# Side-chain replacements in an antibody against a glutaredoxin domain

Our target is a glutaredoxin domain-containing protein from Parapedobacter.

Its sequence, whose residues carry no prefix: MTRIIKFEKNDCAPCNQVSEFLDRRGISYEKVNPFDKPELAIQYKVRTVPTVIVLNQDQETQRIIGFKPEELSALTM

The starting antibody Fv, numbered sequentially along its heavy (H:) and light (L:) chains: VH: QVQLQESGPGLVKPSQTLSLTCSFSGFSVGSSSFAGGWIRQPSGKGLEWLAHIQGRGPAFYNPSLKSRLTISKDTSKNQVSLKITSVTAADTAVYFCAHLARGQLYFDYWGQGTLVTVSS VL: DIQMTQSTSSLSASVGDRVTITCRASQSISGELNWYQQKPGKAVKLLIYYAKSLQSGVPSRFSGSGSGTDYTLTISSLQQEDFATYFCQQALGSPLTFGQGTKLEIK

Every structure and outcome we discuss is computed, and none is measured.

## Step 1: H:L105W + L:E32W

In predicted binding, H:L105W + L:E32W falls far behind the starting design, our first reference. Originally, H:L105 lies against target R24 and R25, while L:E32 touches F21, forms a salt bridge with R25 and hydrogen-bonds to S73. With both tryptophans, the antibody cannot be placed reliably. Crowding is plausible, but this pair cannot tell us which replacement is responsible. We keep the start.

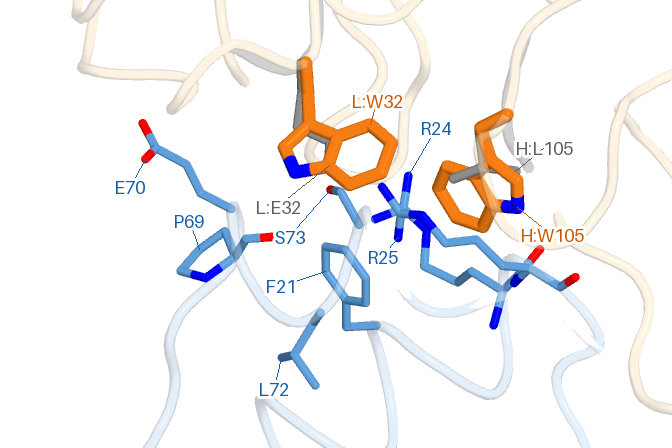
H:L105W + L:E32W laid onto the reference pose, with old side chains gray, new ones orange and target residues, including F21, R24, R25 and S73, blue. Here and below, any dashes link polar atoms that lie close in one sampled model; the discussion ignores those that don't recur across predictions.

## Step 2: L:G31K

The L:G31K replacement is predicted to help binding greatly. The glycine has no steady target contact, and the lysine only grazes E70. Elsewhere, the H:G103 backbone gains a hydrogen bond to T76, and L:Y50 reaches M77. A positive charge near a glutamate may help, as may those new contacts, though the lysine's own light touch hardly explains so large a gain. This variant becomes the reference.

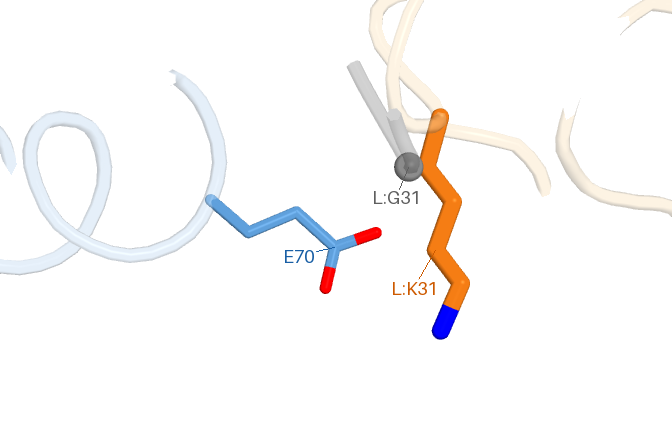
L:G31K beside target E70.

## Step 3: H:F60W + H:L105W

Our prediction for H:F60W + H:L105W: a large setback. In the reference, H:F60 rests against D23 and R24, and H:L105 against R24 and R25. Enlarging both leaves no trustworthy model of the complex. Perhaps space around those arginines is limited, but we cannot separate the two effects here.

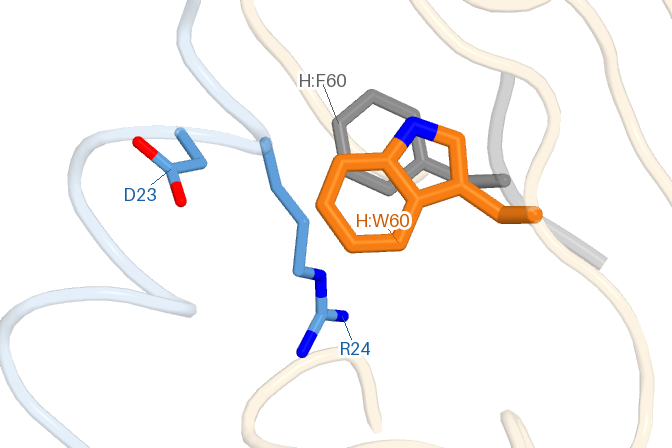
H:F60W with target D23 and R24.

## Step 4: L:G93E

In modelled binding, L:G93E is a move backward from the reference. The glycine's backbone hydrogen-bonds to R24. Glutamate might seem a natural partner for that arginine, yet it loses the bond and ends up brushing E20, another acid. L:L92 also loses F21. Contacts from H:R102 and H:G103 to R25 appear, but apparently do not compensate.

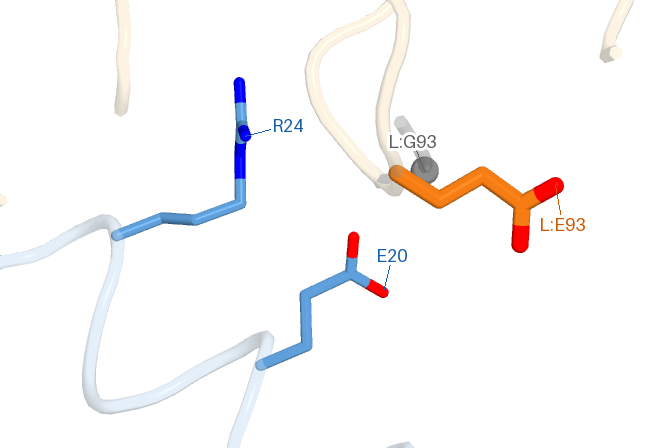
L:G93E with target E20 and R24.

## Step 5: L:S30D

The L:S30D replacement is expected to hurt binding. Serine and aspartate both sit against P69, so the differences lie elsewhere. L:K31 gains a salt bridge with E70, H:H52 bonds to the R24 backbone, and H:Q54 meets G26. However, H:Q54 loses its bond to the D23 backbone, and L:L92 leaves F21. Those losses, or an added negative charge near E70, may outweigh the gains.

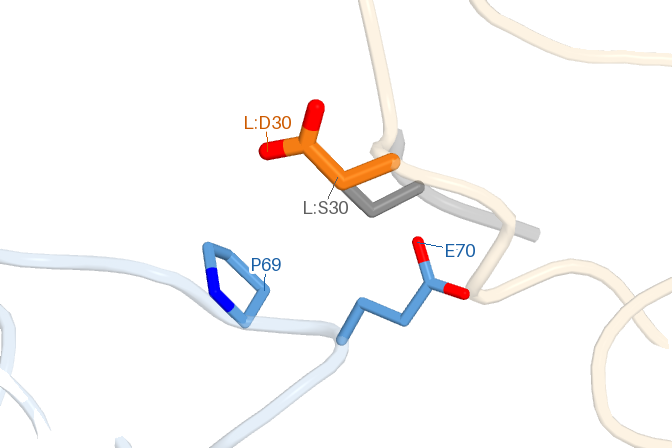
L:S30D with target P69 and E70.

## Step 6: H:H52E + L:L96Y

The computed verdict on H:H52E + L:L96Y: a setback. Both original residues only skim R24. Now the glutamate forms a salt bridge with it, and the tyrosine lies against it and adds a hydrogen bond, while L:Y50 loses M77. These mostly attractive contacts do not readily explain the result. One possibility is that stripping water from the charged groups costs more than their pairing returns.

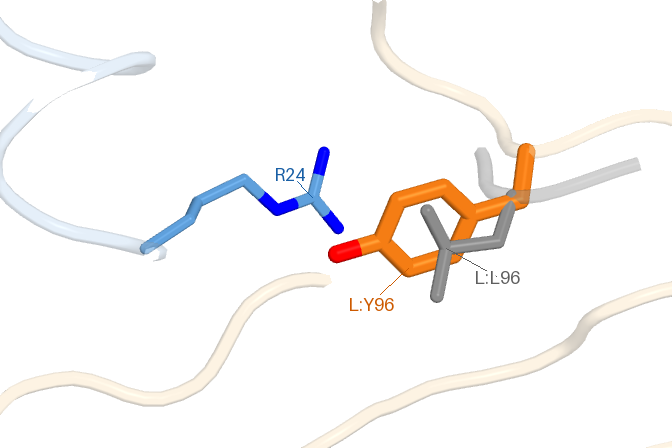
L:L96Y beside target R24.

## Step 7: L:A91K

For predicted binding, L:A91K loses ground to the reference. The backbone hydrogen bond to R25 survives, but the lysine brings its positive charge close to that same arginine, so repulsion is a likely cause. H:G103 also loses its bond to T76, and added contacts from L:E32 to F21 and L:S94 to R24 do not rescue the variant.

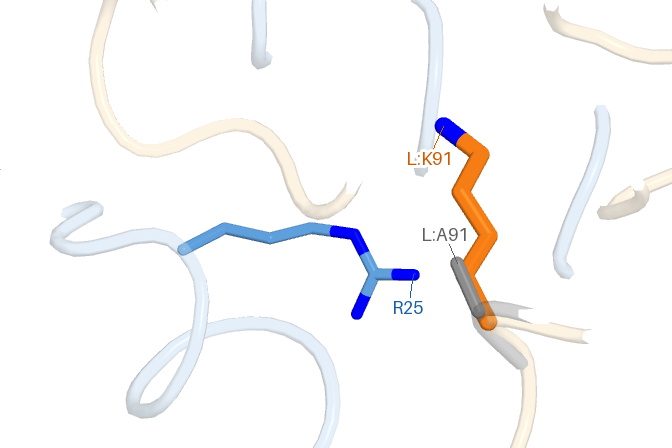
L:A91K beside target R25.

## Step 8: H:L105A

The H:L105A replacement badly hurts predicted binding. Leucine lies against R24 and R25, whereas alanine scarcely reaches them. Remember that arginine has a hydrocarbon stem as well as a charged tip, so a nonpolar neighbor can suit it. Losing that packing probably explains the drop, even though L:E32 picks up F21 and the L:A91 backbone bonds to R24.

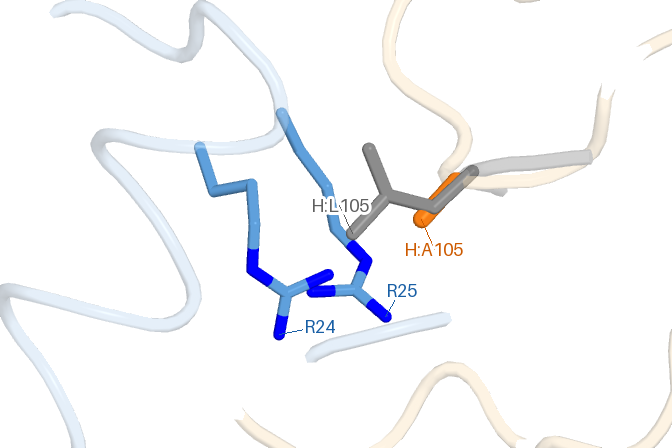
H:L105A with target R24 and R25.

## Step 9: H:F60K + L:S30N

Our prediction for H:F60K + L:S30N: a severe setback. In the reference, H:F60 covers D23 and R24, and L:S30 touches P69. The variant yields no dependable binding geometry. Trading an aromatic ring for a positive charge beside R24 could be costly, but the asparagine may contribute too.

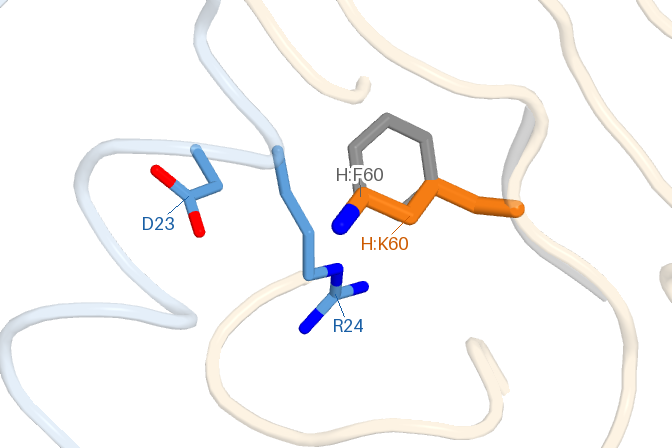
H:F60K laid onto the reference pose, with target D23 and R24.

## Step 10: L:S30N + L:L92V

In computed binding, L:S30N + L:L92V lands far below the reference. Both original residues touch P69, and L:L92 also meets F21 and bonds to R24 through its backbone. The new complex is too uncertain for us to read its contacts. Valine may be too short for this nonpolar patch, but neither replacement is isolated.

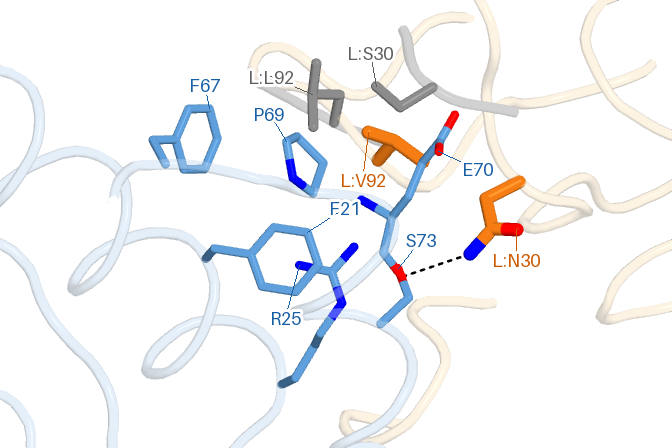
L:S30N + L:L92V with target residues including F21, P69 and E70.

## Step 11: H:L105W

On its own, H:L105W is predicted to hurt binding severely. Where leucine fits against R24 and R25, tryptophan leaves no convincing arrangement. This replacement could therefore account for steps 1 and 3, so we cannot judge its partners there. Together with the alanine result, it suggests that this position needs a side chain of intermediate size.

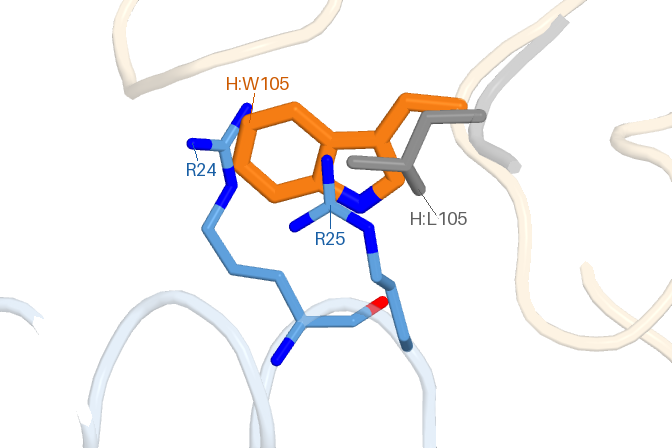
H:L105W laid onto the reference pose, with target R24 and R25.

## Step 12: L:L92W

The modelled result for L:L92W: a large setback. Tryptophan keeps P69 and the backbone bond to R24, and adds one to R25, but gives up leucine's contact with F21. Around it, L:S30 trades P69 for a bond to E70, H:G103 switches from T76 to R25, and H:Q54 loses its bond to the R24 backbone. The bulky ring seems to disturb the fit across both chains.

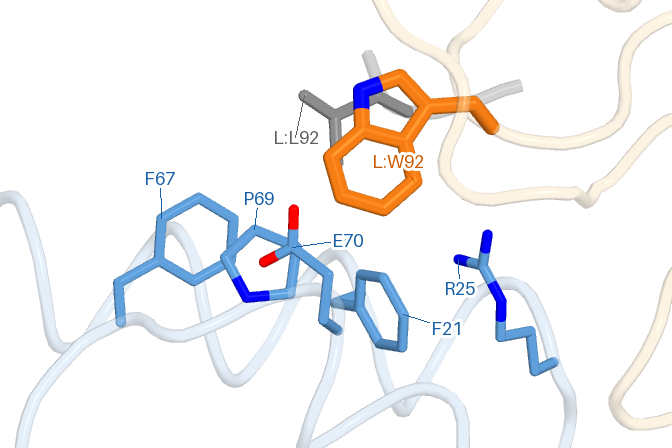
L:L92W with target residues including F21, R25 and P69.

## Step 13: L:Y50V

In expected binding, L:Y50V falls well short of the reference, a large loss. Tyrosine lies across S73 and M77, while valine makes no lasting contact. H:G103 also loses T76, although L:S30 gains E70 and L:S94 gains R24. The simplest reading is that this position needs the ring's reach. Our reference is still the start plus L:G31K.

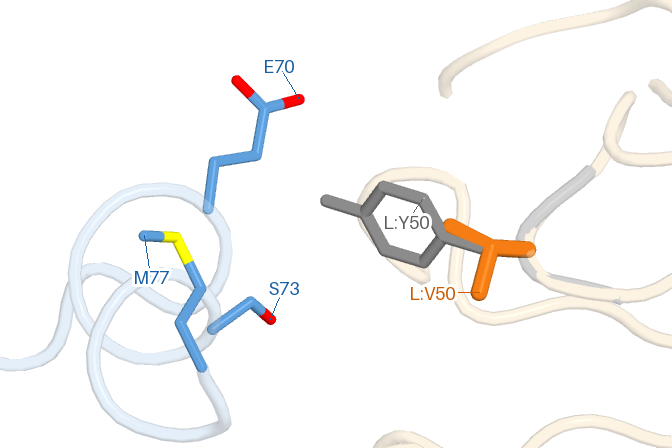
L:Y50V with target E70, S73 and M77.

## Step 14: H:P58R + L:E32F

The H:P58R + L:E32F pair helps predicted binding. The proline has no steady partner, whereas arginine rests against D23 and forms a salt bridge with it. On the light chain, we give up glutamate's salt bridge with R25 and hydrogen bond to S73, and phenylalanine nestles among F21, P69, S73 and T76.

Meanwhile, L:Y50 bonds to S73, H:G103 moves its backbone bond from T76 to R25, and L:S94 meets R24. Both the new charge pair and the ring's cover of a partly nonpolar surface could help, and we cannot divide the credit. We carry both replacements forward as the new reference.

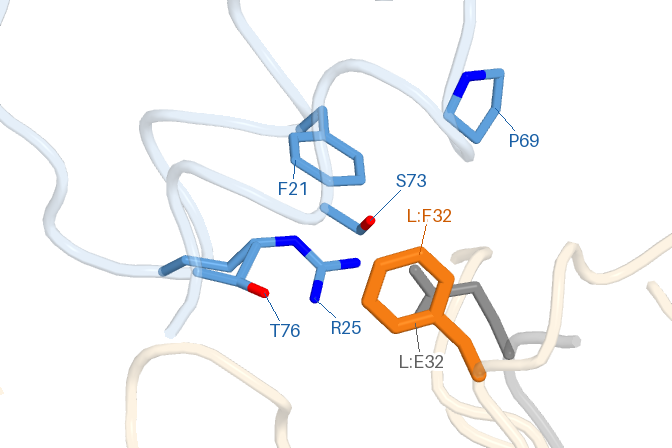
L:E32F with target F21, R25, P69, S73 and T76.

## Step 15: L:F32Q + L:S94T

Our prediction for L:F32Q + L:S94T: a setback. Glutamine keeps F21 and P69 but lets go of S73 and T76, while threonine hydrogen-bonds to R24, which serine simply touches. L:K31 gains a salt bridge with E70, and H:Q104 a bond to the S73 backbone. Against that, H:R102 loses G26, and the bonds from H:G103 to R25 and L:Y50 to S73 disappear. Losing the ring's broad packing is a plausible cause, though threonine may share the blame.

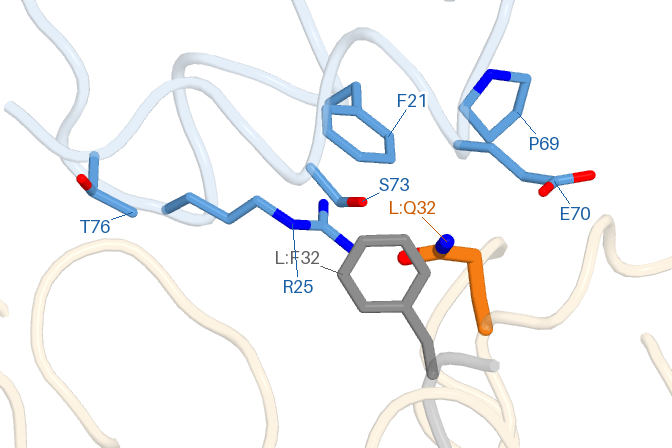
L:F32Q with target residues including F21, P69, S73 and T76.

## Step 16: L:K52S

In predicted binding, L:K52S is neither a clear gain nor a clear loss against the reference. Neither lysine nor serine holds a contact with the target, which probably explains why size and charge matter little here. The reference keeps its lysine.

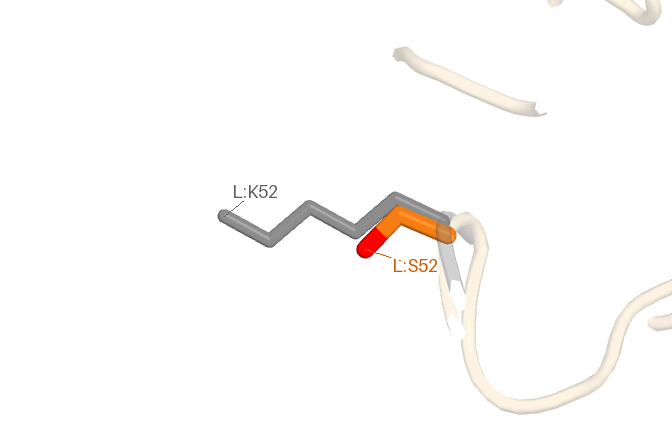
L:K52S, with no target residue close enough to draw.

## The final design: L:G31K + H:P58R + L:E32F

The best design overall is the one from step 14. Its predicted binding is far better than the start's, and its modelled interface is moderately confident.

Its sequence: VH: QVQLQESGPGLVKPSQTLSLTCSFSGFSVGSSSFAGGWIRQPSGKGLEWLAHIQGRGRAFYNPSLKSRLTISKDTSKNQVSLKITSVTAADTAVYFCAHLARGQLYFDYWGQGTLVTVSS VL: DIQMTQSTSSLSASVGDRVTITCRASQSISKFLNWYQQKPGKAVKLLIYYAKSLQSGVPSRFSGSGSGTDYTLTISSLQQEDFATYFCQQALGSPLTFGQGTKLEIK

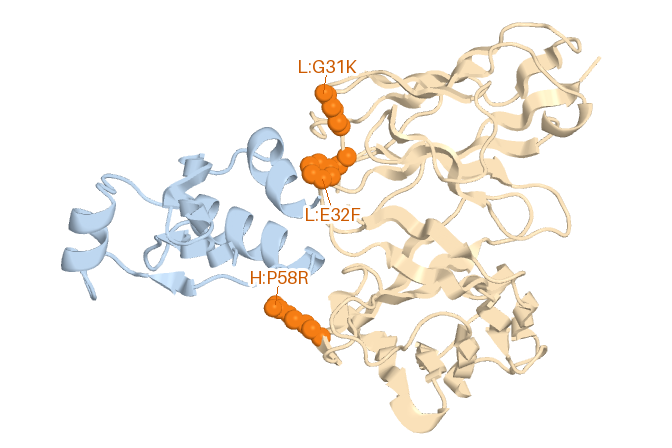
The whole final complex, with the target pale blue, the antibody pale orange, and the side chains from L:G31K, H:P58R and L:E32F as orange spheres.

## What this target wants from a binder

First, the predictions favor a close fit around target D23, R24 and R25. H:L105 supplies medium-sized nonpolar packing, and L:A91, L:L92 and L:G93 hold the arginines through backbone hydrogen bonds, with small residues preferred at L:91 and L:93. H:Q54 bonds to the target backbone, H:F60 provides a ring beside D23 and R24, and H:R58 pairs with D23, though none of these is tested alone.

Second, they favor nonpolar and aromatic cover over F21, P69, S73, T76 and M77. That means leucine at L:92, tyrosine at L:50 and, on the evidence of paired replacements, phenylalanine at L:32. Near E70, lysine is strongly favored over glycine at L:31, despite little direct contact.

Finally, the predictions argue against tryptophan at H:105 or L:92, against shrinking H:L105 or L:Y50, against a positive charge at L:91, and against acids at L:30 or L:93. They also caution us against adding salt bridges and hydrogen bonds for their own sake: several variants gain them and still rank lower, so we should always ask what the rest of the interface gives up.